# Editing a minibinder against a bacterial FHA domain-containing protein

The starting design is a 64-residue minibinder that lays two helices against an FHA domain-containing protein from a Verrucomicrobiota bacterium. All structures and binding outcomes here are computed, and none is measured experimentally.

Target sequence: MAAMSSPGGGQNTGSVDFGSKSDLRPSAPKNARLELVVEGKAFICRDGTIIGLESDLAPEVFKQVPGLEVRHALLGIEQGDWFILTPRNVARPLRLDGVTLPRGERRPLDKVRHHVEFDALRLGLRLSPR

Starting binder: YSPAFGQLLRWLREFFRAVRRRRPGLSREEYRRLIFEFMEMFGIDIEEFSEEELEALVEEMAGQ

Co-folded model of the target and the binder:
């Protein structure tokens, strides 16, 4: 049962941590506006936005997070597509949509909404047409 | 300069906007150190840039 070793119709190894069968979120538009949602407030991101203790966005929230590093992740654009980049030396990477981000790698933000977690910290990433 | 230079320049501008707000009065040497630290942290290969490009990054950030 190679393709369906975990029955339940459409289960994927990368997307089934929550019992979800598939990812039904719409794809992010090219050249999207990216917003970081922190405690219900949305902040517009720029190419190079930092998540961490040195964040320019919502600094009062990030400064209170135990174990958050000064530069924990970077939000960037490449060829019209947003990504999140995890530093090579971060001790505990963020989780994106339930998956721990690999150090030193860019992961695409290819859906209209993503969820970021670090201990009790919860962030939204929202992608919309400009 | 290369397309990689342009992206790094944009990233450094965003980075130093926050840094300067919190730590005003950085010296040129401190800008250089922070730029190289940023590159190492985010896996940006210093060898892809000429000395001229690296000095231009320092000059651009320190002149802001």
């Amino acid at each position: 049962m190679a393709a369906m070793s975990s029955p339940g119709g459409g289960q994927n190894t990368g997307s089934v941590d929550f019992g979800s069968k598939s990812d039904l979120r719409p794809s992010a538009p090219k050249n999207a506006r990216l917003e970081l949602v922190v405690e219900g407030k949305a902040f517009i991101c720029r190419d190079g936005t930092i998540i961490g203790l040195e964040s320019d966005l919502a600094p009062e929230v990030f400064k209170q997070v135990p174990g958050l590093e000064v530069r924990h992740a970077l939000l960037g654009i490449e060829q019209g597509d947003w990504f999140i980049l995890t530093p090579r030396n971060v001790a505990r990477p963020l989780r994106l949509d339930g998956v721990t981000l690999p150090r030193g790698e860019r992961r695409p933000l290819d859906k209209v909404r993503h969820h970021v977690e670090f201990d009790a910290l919860r962030l939204g990433l929202r992608l919309s047409p400009r | 300069y290369s397309p990689a230079f342009g992206q790094l320049l944009r990233w450094l501008r965003e980075f130093f906007r926050a840094v300067r707000r919190r730590r005003p009065g950085l010296s040129r040497e401190e800008y250089r150190r922070l730029i190289f630290e940023f590159m190492e942290m985010f896996g940006i290969d210093i060898e892809e840039f000429s000395e001229e490009e690296l000095e231009a990054l320092v000059e651009e950030m320190a002149g802001q």

The site combines largely nonpolar strands with charged loops. On binder helix 1, Trp11 lies against target Gly48, Leu74, Phe83 and Leu85, while Arg10, Glu14 and Arg21 form salt bridges with target Asp47, Arg46 and Asp56, respectively. On helix 2, Phe38 and Phe42 cover target Leu74, and Met41 rests against target Arg71 and Pro87.

Every edit is to the binder, and each mutant is compared with the parent sequence, the best design up to that point.

## 1. Phe15Gln, Glu37Pro and Met41Gln

These edits are predicted to be strongly deleterious. In the parent sequence, Phe15 on helix 1 and Glu37 and Met41 on helix 2 all meet target Arg71, Glu37 through a salt bridge. The mutant has no reliable modelled placement. Lost packing, lost charge pairing or a proline disturbing helix 2 could each contribute.

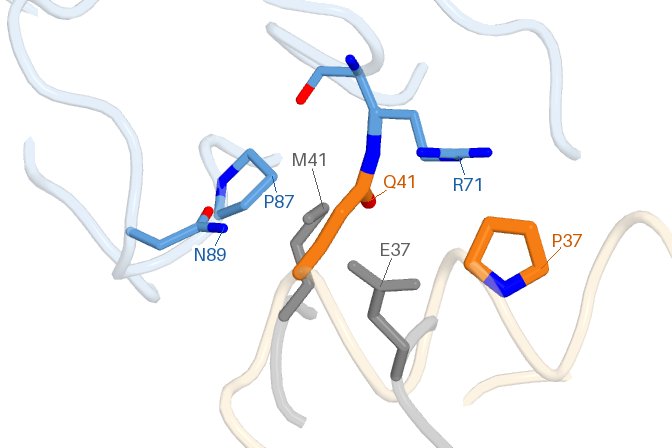
Met41Gln and Glu37Pro near target Arg71, Pro87 and Asn89, with old side chains gray, new ones orange and target residues blue. Dashes in these pictures mark polar contacts in a single prediction; the text counts only contacts that most of the models share.

## 2. Gln7Gly

With Gln7Gly alone, computed binding goes down sharply. Gln7, early in helix 1, hydrogen-bonds to the backbone of target Ile77. Glycine cannot supply that side-chain bond and also favors helices poorly, and either effect may explain why the mutant's position on the target is uncertain.

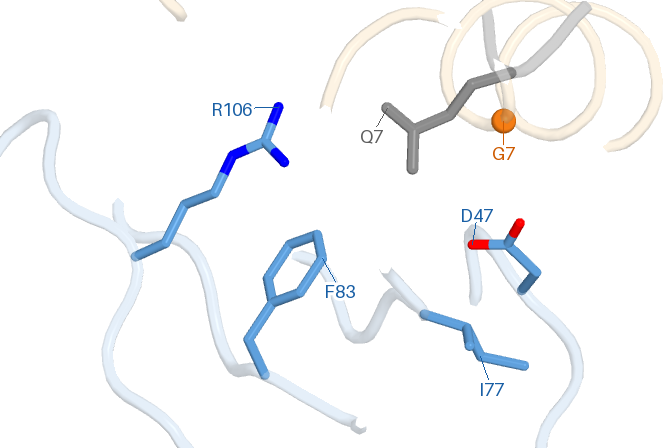
Gln7Gly, overlaid on the parent's pose, with target Asp47, Ile77, Phe83 and Arg106.

## 3. Trp11Asn, Arg17Gln and Gly43Tyr

This combination brings a predicted loss. Trp11 covers the nonpolar strands and hydrogen-bonds to target Asp47, Arg17 sits near the like-charged target Arg46, and loop residue Gly43 grazes target Arg88. No dependable pose emerges. Polar asparagine may suit the strands poorly, but its effect cannot be separated from the other edits.

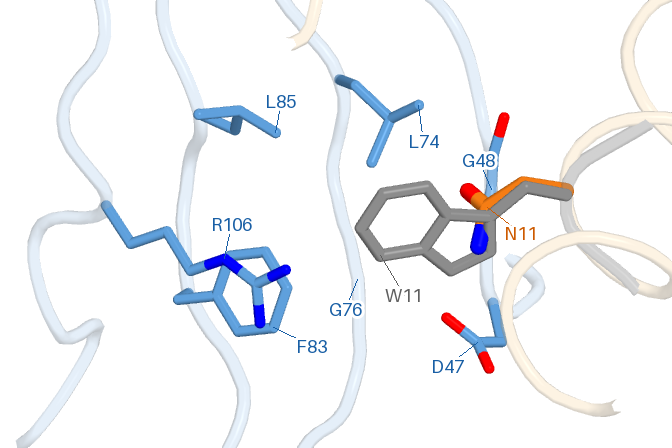
Trp11Asn, superimposed on the parent's pose, with target residues including Asp47, Leu74, Phe83 and Leu85.

## 4. Glu40Asp, Met41Gln and Phe42Leu

Predicted affinity falls with these adjacent helix 2 edits. Glu40 only brushes target Arg88, whereas Met41 covers target Arg71 and Pro87, and Phe42 reaches target Ile50, Arg71, Leu74, Leu85 and Pro87. The mutant cannot be placed with confidence. A smaller leucine and a polar glutamine plausibly fit this surface less well.

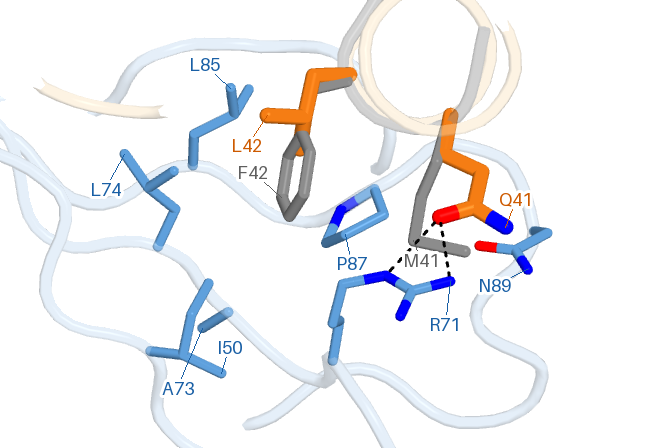
Phe42Leu and Met41Gln with target residues including Ile50, Arg71, Leu74, Leu85 and Pro87.

## 5. Glu14Asn, Arg17Ala and Arg22Leu

These helix 1 edits are predicted to be roughly neutral, so the parent sequence stays. Asn14 exchanges the salt bridge to target Arg46 for a hydrogen bond to the backbone of target Asp47. Ala17 removes a positive charge near that same arginine. Leu22 still leans on target Glu54 but loses the bond to target Leu53's backbone. The gains and losses may cancel.

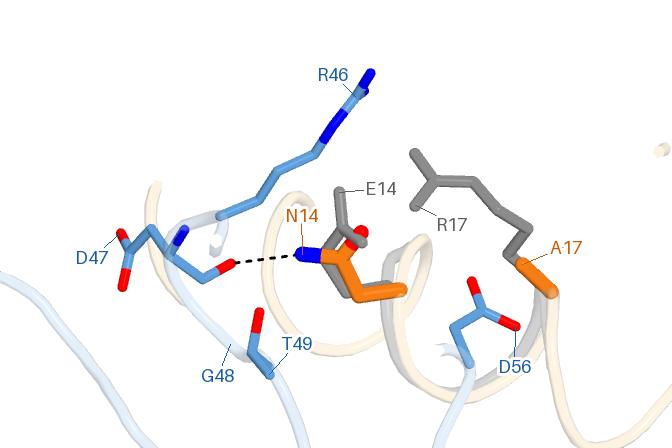
Glu14Asn and Arg17Ala beside target Arg46, Asp47, Gly48, Thr49 and Asp56.

## 6. Trp11Leu, Phe15Pro and Met41Glu

Together these edits give a large predicted gain, and the mutant becomes the parent sequence. Leu11 keeps only target Leu74 among tryptophan's partners. Pro15 lies against target Gly48 and Ile50, whereas phenylalanine touched target Arg71. That arginine now forms a salt bridge with Glu41, which retains the backbone hydrogen bond to target Arg88.

Elsewhere, binder Phe38 reaches target Ile50 and Arg22 pairs with target Asp56, while Arg10 loses its bridge to target Asp47. Smaller side chains may let helix 1 settle differently while glutamate complements the target's charge, but no single edit can be credited.

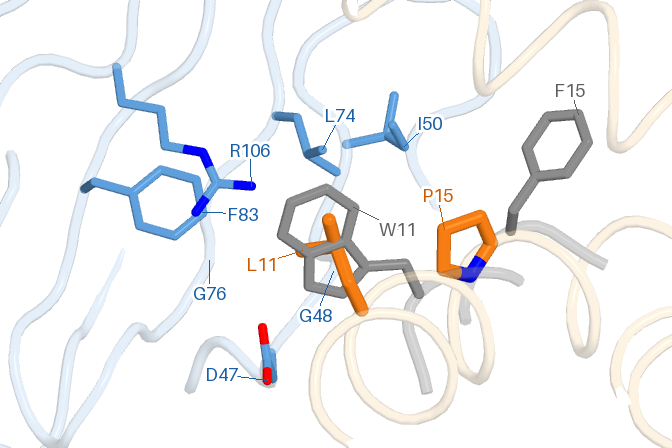
Trp11Leu and Phe15Pro with target residues including Gly48, Ile50, Leu74 and Phe83.

## 7. Phe49Tyr

Computed binding goes up markedly with Phe49Tyr, which is carried forward. Neither residue at this loop position makes steady contact with the target. Binder Leu11 gains packing against target Phe83 and Glu14 against target Gly48, while Arg22 loses a bond to target Ser55's backbone. The added hydroxyl may act through the binder's own fold, but the contacts do not explain so large an effect.

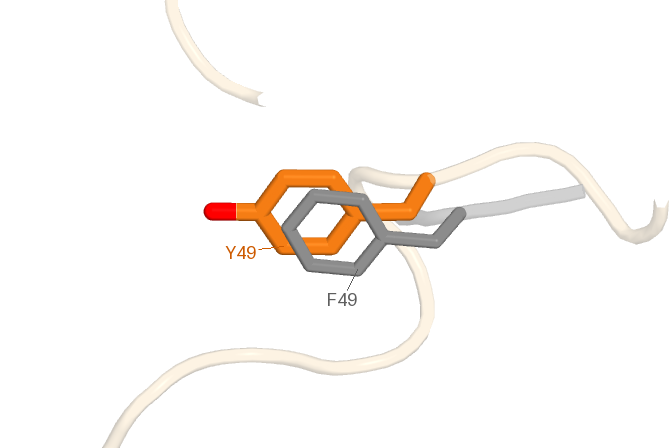
Phe49Tyr, with no target residue near enough to be drawn.

## 8. Ala18Val, Glu40Asp and Glu48Arg

This mutant is predicted to be beneficial, and all its edits join the parent sequence. On helix 1, the bulkier Val18 presses against target Asp56, which alanine scarcely reached. Asp40 forms a salt bridge and a backbone hydrogen bond with target Arg88, suggesting that the shorter acid is better placed. Loop position 48 remains without steady target contact.

Binder Arg17 also gains a bridge to target Asp56, and Arg22 bonds to the backbone of target Leu53 and Ser55. Glu40Asp appeared in mutant 4 too, so its value may depend on the accompanying residues.

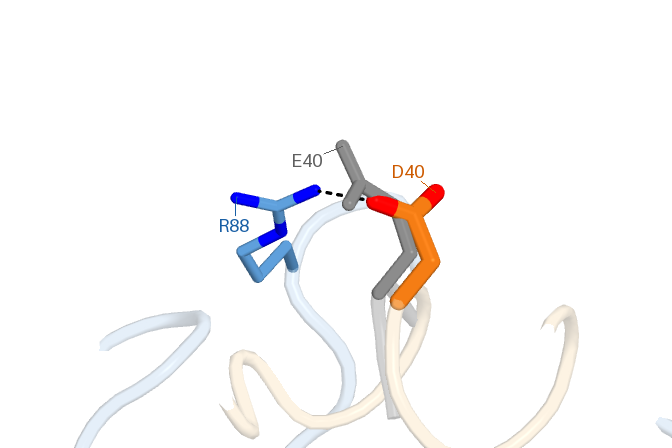
Glu40Asp beside target Arg88.

## 9. Arg10Glu, Arg17Leu and Asp40Ala

Predicted affinity falls with this set. Glu10 brings a negative charge near target Asp47, Leu17 gives up the salt bridge to target Asp56, and Ala40 loses the bonds to target Arg88. Each edit appears to worsen the charge match, though their individual costs are unknown.

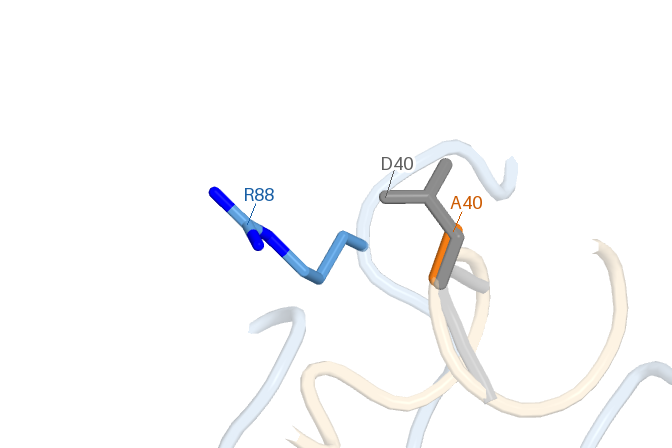
Asp40Ala next to target Arg88.

## 10. Glu14Tyr

Glu14Tyr is predicted to be deleterious. The ring lies against target Arg46, Thr49 and Asp56 and hydrogen-bonds to the last, but the salt bridge to Arg46 disappears. Binder Arg17 also loses its bridge to target Asp56, and Arg22 shifts its contacts. Since Asn14 was tolerated within mutant 5, bulk that disturbs neighboring interactions may matter more than the lost charge alone.

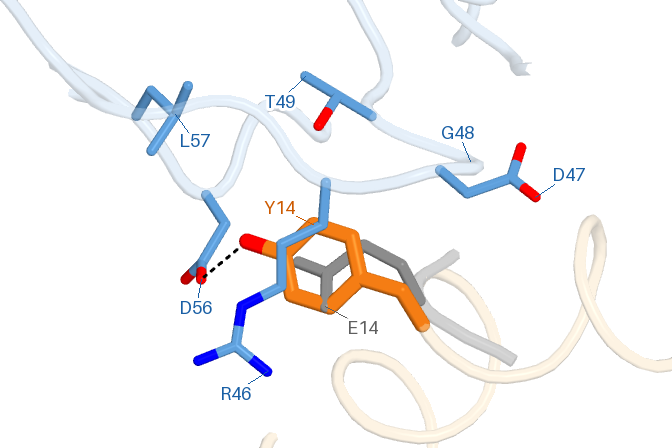
Glu14Tyr among target residues including Arg46, Thr49 and Asp56.

## 11. Phe42Met

Computed binding goes down with Phe42Met. Methionine keeps target Leu74, Leu85 and Pro87 but no longer reaches target Arg71, Ala73 or Thr86. Binder Phe38 also loses its packing against target Ile50 and Leu74. A flexible nonpolar chain seems a poor substitute for the broad, rigid ring.

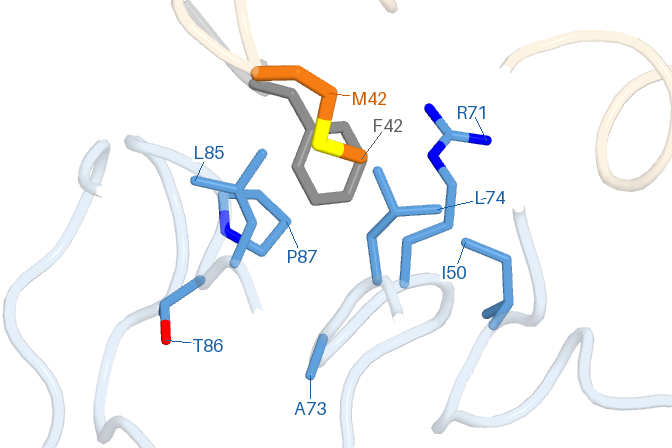
Phe42Met with target residues including Arg71, Ala73, Leu74, Leu85, Thr86 and Pro87.

## 12. Arg10Met, Arg22Ala and Phe42Val

These edits produce a large predicted loss. Met10, like arginine, hardly meets target Asp47. Ala22 abandons the target loop from Leu53 to Asp56, and Val42 retains only target Leu85. Binder Glu14, Val18 and Phe38 lose packing as well, suggesting that the shortened side chains loosen both helices.

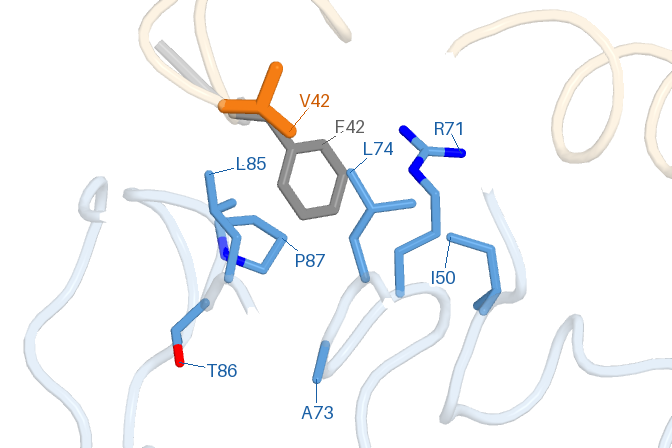
Phe42Val with target residues including Leu74, Leu85 and Pro87.

## 13. Glu14Trp, Arg22Gln and Phe42Arg

Predicted affinity falls steeply for this mutant. The edits remove the charges that pair with target Arg46 and Asp56, and replace the ring at 42 with a positive side chain. No trustworthy pose results. Arginine probably suits neither the nonpolar patch nor the adjacent target Arg71, although the other edits may share the cost.

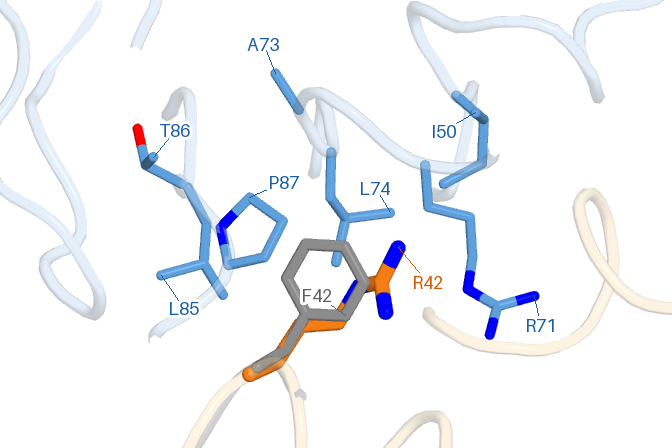
Phe42Arg, laid onto the parent's pose, with target residues including Arg71, Leu74 and Leu85.

## 14. Arg22Asn, Glu41Tyr and Gly43Trp

This combination is predicted to be highly deleterious. Arg22 and Glu41 supply salt bridges to target Asp56 and Arg71, which their uncharged replacements cannot make. Tryptophan also adds bulk where Gly43 skirts target Arg88. The mutant's placement is unresolved, so these explanations remain tentative.

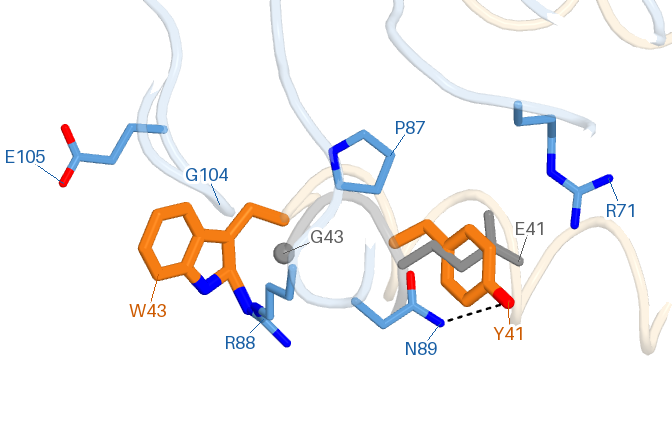
Glu41Tyr and Gly43Trp with target residues including Arg71, Pro87, Arg88 and Asn89.

## 15. Pro15Ala

Pro15Ala alone causes a large predicted loss. Proline rests against target Gly48, whereas alanine touches target Ile50. Farther along, binder Arg22 loses its packing against target Glu54 and its bonds to the backbone of target Leu53 and Ser55. Although alanine usually suits helices better, proline may shape this one so that Arg22 meets the loop.

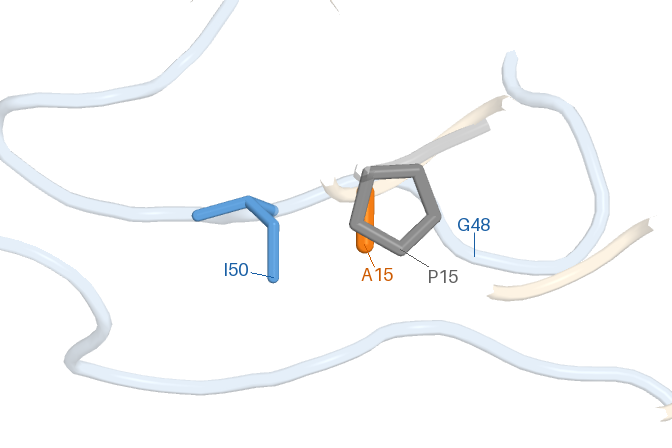
Pro15Ala beside target Gly48 and Ile50.

## 16. Arg21Leu, Glu41Arg and Phe42Met

Computed binding drops sharply with these edits. Leu21 cannot keep arginine's bridge to target Asp56, and Arg41 reverses the charge that paired with target Arg71. Phe42Met already carries a predicted cost alone. With no reliable pose, the further loss can only tentatively be assigned to poorer charge matching.

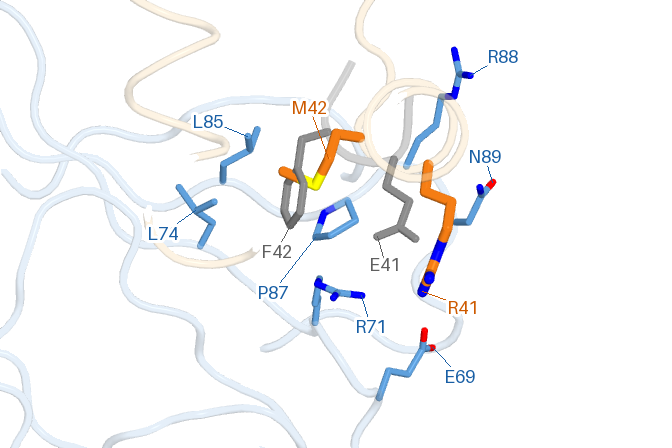
Phe42Met and Glu41Arg with target residues including Arg71, Leu74, Leu85, Pro87 and Arg88.

## The resulting design

Mutant 8 is the best overall, with a confidently modelled interface and a large predicted gain over the start. It carries Trp11Leu, Phe15Pro, Ala18Val, Glu40Asp, Met41Glu, Glu48Arg and Phe49Tyr.

Final binder: YSPAFGQLLRLLREPFRVVRRRRPGLSREEYRRLIFEFMDEFGIDIERYSEEELEALVEEMAGQ

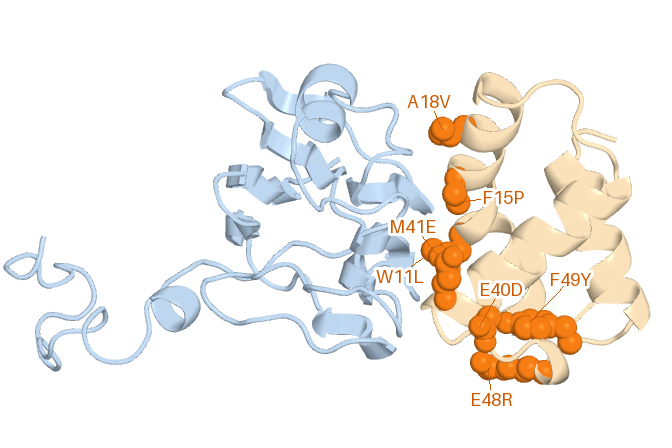
The whole final complex, with the target pale blue, the binder pale orange and side chains that differ from the start as orange spheres.

## What this target wants from a binder

The predictions favor a nonpolar center, with binder Phe42 spanning target Leu74, Leu85 and Pro87, supported by Phe38 and Leu11. They favor proline at binder position 15, against target Gly48. Single edits support Phe42 and Pro15 directly, as they do Tyr49, which makes no steady target contact.

Around that center, they favor complementary charges: binder Glu14, Asp40 and Glu41 facing target Arg46, Arg88 and Arg71, respectively. Binder Arg17, Arg21 and Arg22 gather around target Asp56, with Val18 alongside. This evidence comes mostly from combined edits, and positions 14, 17 and 22 tolerate joint replacement in the starting design.

The predictions argue against replacing the ring at binder position 42, putting an aromatic residue at 14, exchanging Pro15 for alanine and, at least in the starting design, placing glycine at 7. More tentatively, they disfavor adding like charges opposite the target's charged loops.